Client: The target is a Corynebacterium thioesterase, possibly just one domain of it: MPFVDNEATGTRFHSTRVNLRWSDFDQFQHVNNAAYLEFSQDARIDFIRDVLTEMDISVPAFIVRWASVDYQKALSSSETQIVVESFMYEIGEKSFKMRQIIRNAQHKVVAVVDTVNVAVDILSGKTRPWTEADIEVINMFMIPVEEEDHSPAAEAKKDAEADTGL

The starting binder is a nanobody: EVQLVESGGGLVQPGGSLRLSCAASDYTFSIRRMGWYRQAPGKGREFVAAIPSRTYTLYADSVKGRFTISRDNSKNTVYLQMNSLRAEDTAVYYCAALNIFGPARYYWGQGTQVTVSS

Where do they meet?

Consultant: The nanobody's CDR1 and CDR2 lie against the target helix carrying E132, I135, E136 and M140. CDR3 makes backbone hydrogen bonds with the target's Y89–I91 strand and covers its M142 and P144, while the framework meets target E7 to G10. Numbering is sequential along each chain, not an antibody scheme. All structures and binding changes here are computed predictions, not observations.

Client: With the starting design as the reference, what does P52A/R105T do?

Consultant: It is predicted to weaken binding. In CDR2, A52 still touches target M140, but in CDR3, T105 gives up arginine's marginal contact with target V145. The binder also loses F101's contact with target I91 and A104's backbone hydrogen bond to V145. CDR3 may be less well seated, though either mutation could be responsible.

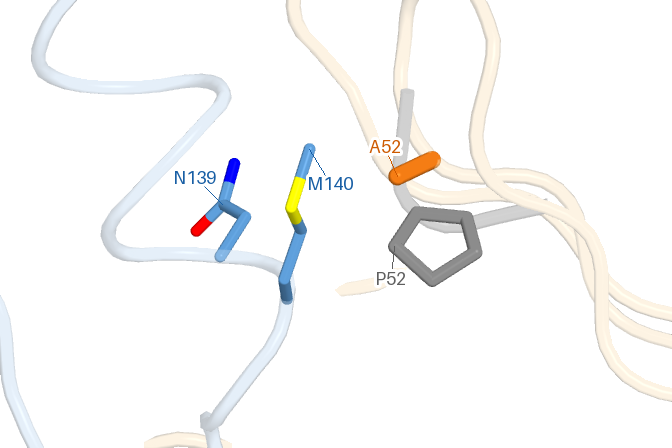
P52A near target N139 and M140, with the old side chain gray, the new one orange and target residues blue. Throughout, dashed lines are the polar contacts of just the one model drawn; the discussion ignores those that don't recur across predictions.

Client: And S30M/I31F, in CDR1?

Consultant: That variant is inferior by the score. F31 keeps isoleucine's contacts with target E132 and I135 and its backbone hydrogen bond to N139. M30 loses serine's faint touch on the same helix. The extra bulk gains nothing, but the contacts don't clearly explain the decline.

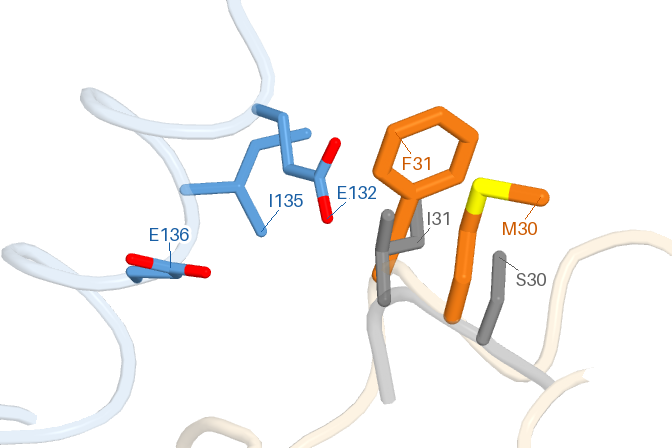
S30M/I31F with target E132, I135 and E136.

Client: What about A104Y/R105Y?

Consultant: It is predicted to be strongly deleterious, and the binder can no longer be placed reliably. In the reference, A104 sits against target M142 and P144 while its backbone bonds to Y89 and V145. A tyrosine may not fit such close quarters, although R105Y is not tested separately.

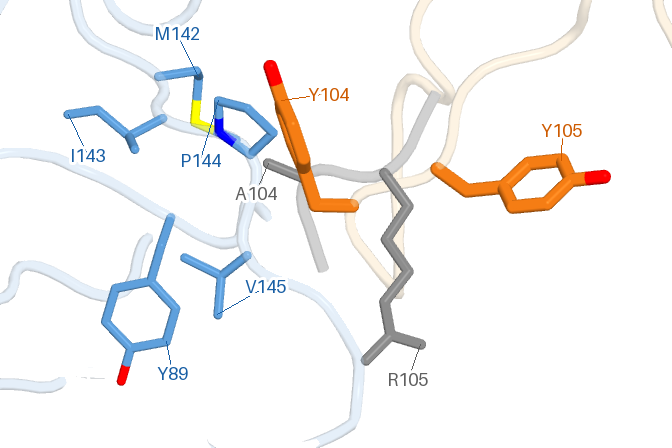
A104Y/R105Y with target Y89, M142, P144 and V145.

Client: How does R54F fare?

Consultant: It is predicted to be neutral, so the reference stands. This CDR2 arginine forms a salt bridge with target E136, whereas phenylalanine finds no stable partner. The binder's P52 also leaves target M140. The salt bridge seems dispensable here, perhaps because water competes for both charges.

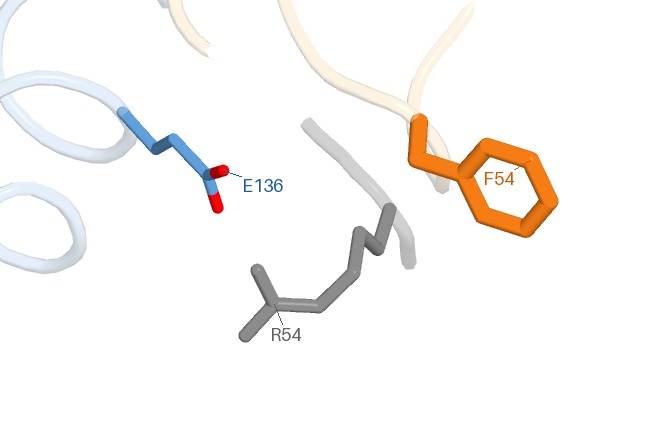
R54F with target E136.

Client: And P52R?

Consultant: This one is predicted to weaken binding sharply, and its placement is uncertain. Proline rests against target M140. Arginine would bring a long, charged side chain to that hydrophobic contact, near the target's own positive R12, which is a plausible cause.

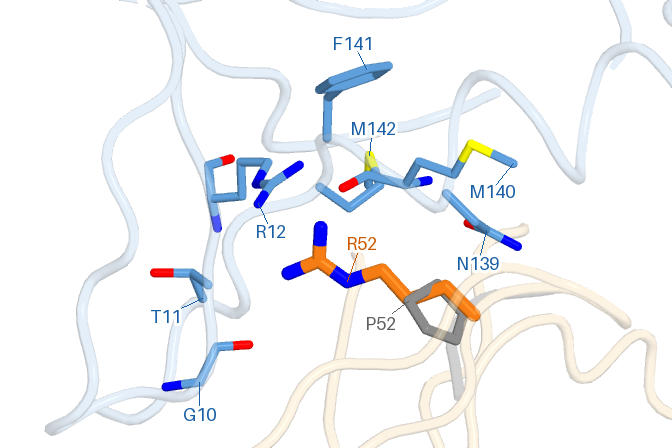
P52R laid onto the reference pose, with target R12, N139 and M140.

Client: What happens with T55G/P103I?

Consultant: The pair is predicted to strengthen binding and becomes the reference. Neither residue at CDR2 position 55 holds a steady target contact. In CDR3, I103 keeps proline's contact with target E90 and adds V145. Binder I31 gains contact with target E136, and binder R54 with E136 and M140, while Y56 loses its hydrogen bond to target R12. Glycine may let CDR2 settle differently, but this variant cannot divide the credit.

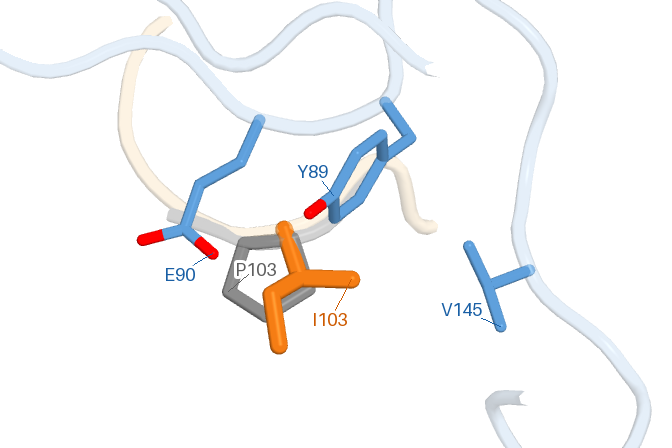
P103I with target Y89, E90 and V145.

Client: What does S53H/R105L do to that reference?

Consultant: It is far inferior by the score, with no dependable binding mode. The binder's S53 lies against target E136, where a histidine ring might be crowded. R105 has no steady target contact in this reference, so any harm from replacing it may be indirect.

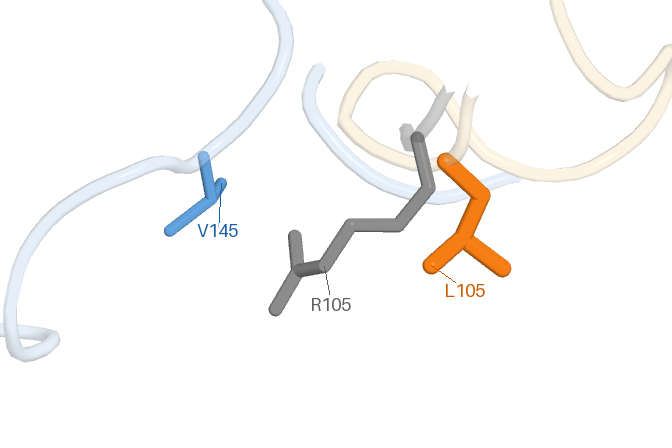
R105L laid onto the reference pose, with target V145.

Client: And Y56F/F101M?

Consultant: Together they are predicted to be highly deleterious, leaving the complex's geometry in doubt. Binder Y56 leans on target R12, and F101 spans target I91, G92, E93 and I135. Removing a hydroxyl from one and trading the other's flat ring for a flexible chain could loosen CDR2 and CDR3 at once.

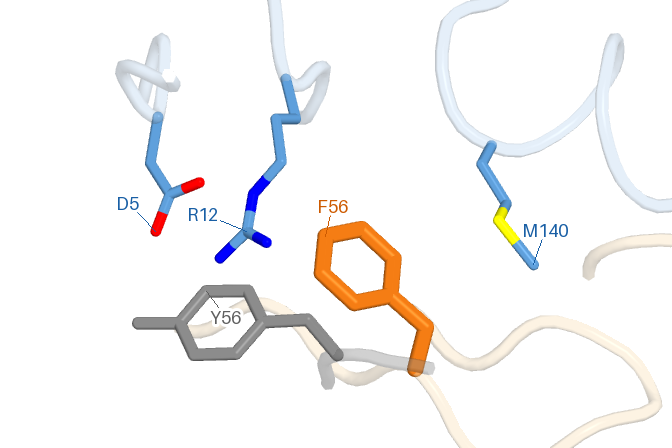
Y56F with target D5, R12 and M140.

Client: How about R33V/L58Y?

Consultant: It is predicted to weaken binding greatly, and no trustworthy arrangement emerges. In CDR1, R33 donates hydrogen bonds to the backbone of target G10 and M142, which a valine side chain cannot do. In CDR2, L58 nestles against target D5, G10 and T11, where tyrosine may be too large. Either could account for the result.

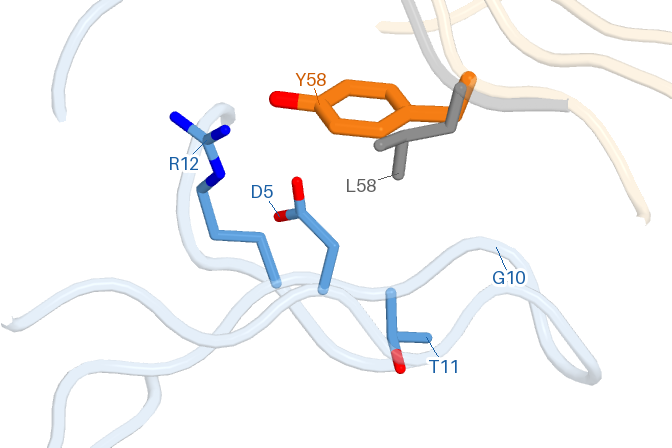
L58Y laid onto the reference pose, with target D5, G10, T11 and R12.

Client: What about R54S/I103P?

Consultant: The variant is inferior by the score. S54 hydrogen-bonds to target E136 but lacks arginine's reach to target I57 and M140. P103 keeps target E90 and loses V145, as does A104's backbone. Binder Y56 regains its bond to target R12, yet the contact surface appears to shrink.

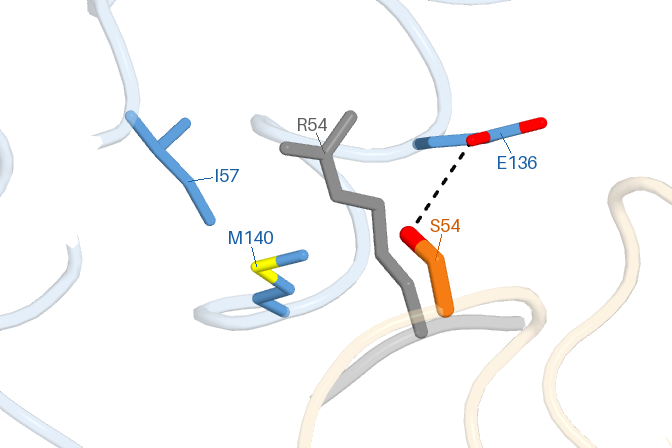
R54S with target I57, E136 and M140.

Client: And S53V?

Consultant: It is predicted to be deleterious. Valine still touches target E136, and binder Y56 again bonds to target R12, but binder L58 slips off target T11. A branched, nonpolar side chain probably suits the neighboring carboxylate less well than a small hydroxyl does.

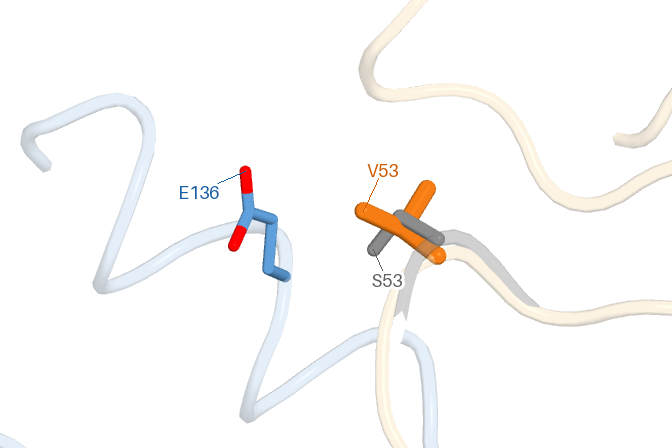
S53V with target E136.

Client: What does I103P do alone?

Consultant: It is predicted to be beneficial and is carried forward. Proline keeps target E90 but loses V145, and binder I31 loses its backbone bond to target N139, so contacts don't explain the gain. Proline may stiffen CDR3 in a useful shape. The reference now differs from the start only by T55G, which credits glycine with the earlier improvement and points to R54S as the liability in R54S/I103P.

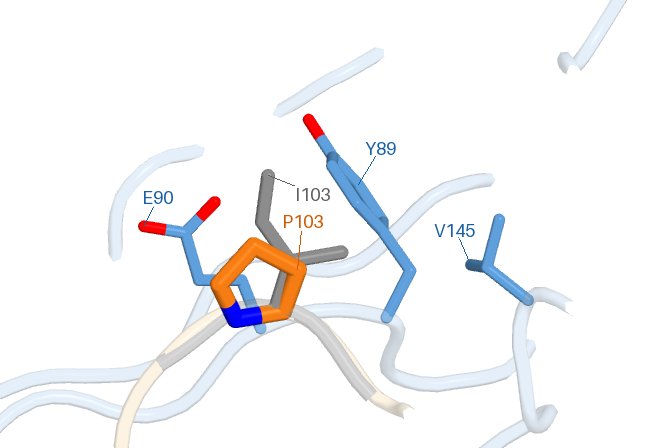
I103P with target Y89, E90 and V145.

Client: How does L58D/R105M compare?

Consultant: It is predicted to weaken binding severely, with no credible placement. Aspartate replaces leucine's nonpolar contact with target D5, G10 and T11 by a negative charge near D5 and E7, so repulsion is a reasonable guess. R105M cannot be cleared, since every variant replacing R105 so far falls behind.

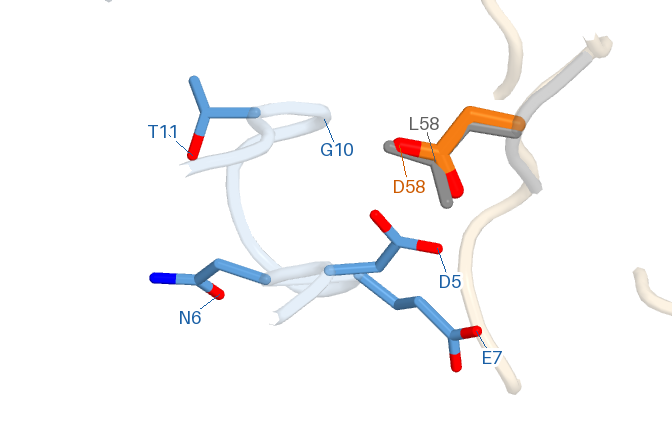
L58D laid onto the reference pose, with target D5, E7, G10 and T11.

Client: And P52F/L58I?

Consultant: This pair is superior by the score and becomes the reference. P52 has no steady contact in the preceding design, whereas F52 reaches target R12 and M140. An aromatic ring suits both arginine's flat guanidinium and methionine's sulfur. I58 keeps leucine's partners and adds target E7. Binder Y56 leaves target M140 and hydrogen-bonds to D5, while framework F47 gains target E7 and A8. The two mutations share the credit.

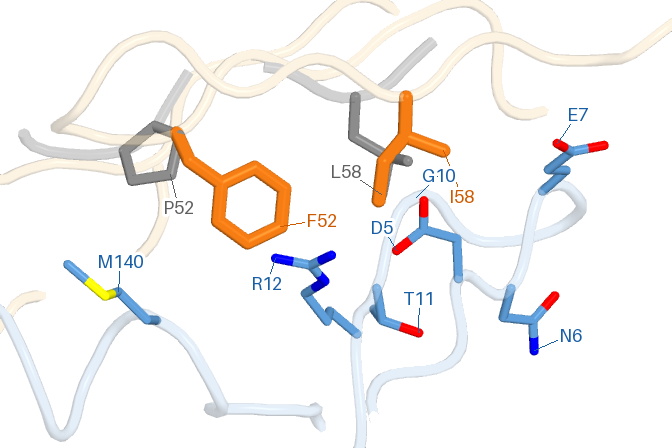
P52F/L58I with target D5, E7, G10, T11, R12 and M140.

Client: What about R33K/Y59N?

Consultant: It is predicted to leave binding about the same, and is not kept. R33 bonds to the backbone of target N139, M140 and M142, while K33 bonds to G10 instead. In CDR2, position 59 only grazes target E7 either way. Binder F52 loses target R12, but CDR3 gains contacts with target E93, I135 and N139. A long, positive donor seems to suffice at 33.

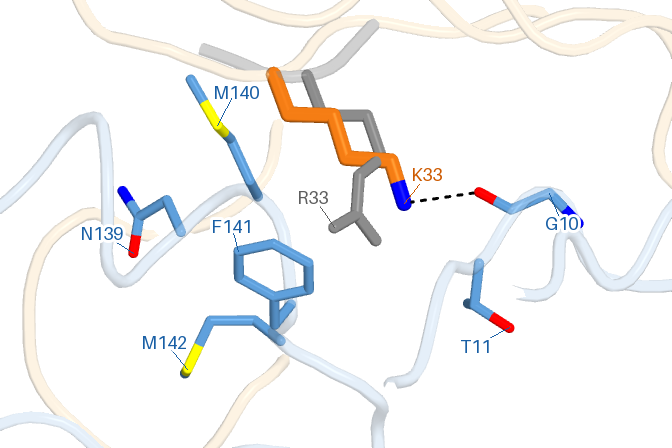
R33K with target G10, N139, M140 and M142.

Client: And F52E/Y56F?

Consultant: It is predicted to weaken binding. E52 keeps target M140 but loses R12, despite their opposite charges. F56 cannot hydrogen-bond to target D5 and trades D5 and R12 for M140, which binder R54 no longer touches. The weaker hold on D5 and R12 may be the cost, though neither mutation is isolated.

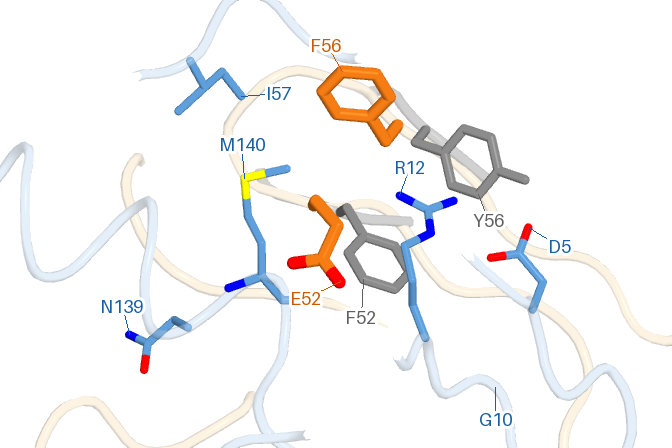
F52E/Y56F with target D5, R12 and M140.

Client: Which design comes out best overall?

Consultant: The one carrying P52F/T55G/L58I, all in CDR2. It is predicted to bind far more strongly than the start, with a confidently modelled interface. Its sequence is: EVQLVESGGGLVQPGGSLRLSCAASDYTFSIRRMGWYRQAPGKGREFVAAIFSRGYTIYADSVKGRFTISRDNSKNTVYLQMNSLRAEDTAVYYCAALNIFGPARYYWGQGTQVTVSS

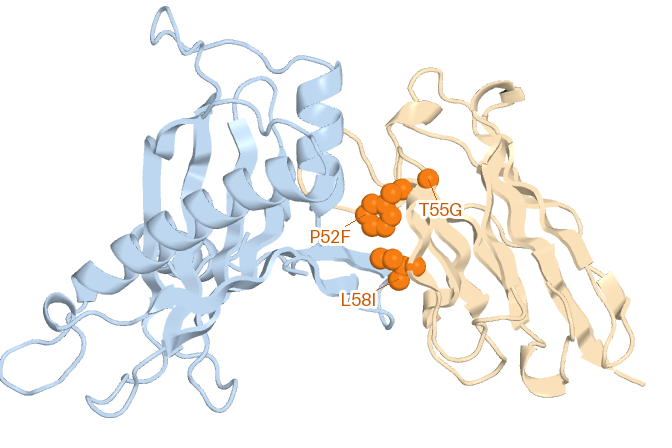
The final complex, with the target pale blue, the binder pale orange and side chains that differ from the start as orange spheres.

Client: So what does this target want from a binder?

Consultant: The predictions favor a CDR2 that links the target's D5–R12 segment to its helix. That means an aromatic at binder position 52 against target R12 and M140, tyrosine at 56 bonding to target D5, and a branched aliphatic at 58 over target G10 and T11. They also favor small, polar S53 beside target E136, and glycine at 55. Position 54 tolerates phenylalanine in the starting design, but serine appears costly in a later one, so bulk may matter more than charge.

Elsewhere, the favored designs keep a long, positive donor at 33 for the target's backbone, I31 against the helix and framework F47 over target E7–G10. In CDR3, they keep F101 against target I91 and I135, backbone pairing through G102 and A104, and proline at 103.

The predictions argue most directly against arginine at 52 and valine at 53. From paired mutations, they also caution against glutamate at 52, histidine at 53, phenylalanine at 56, tyrosine or aspartate at 58, added bulk at 30, 31 or 104, and replacing R33 with valine, F101 with methionine, or R105 with any residue tried.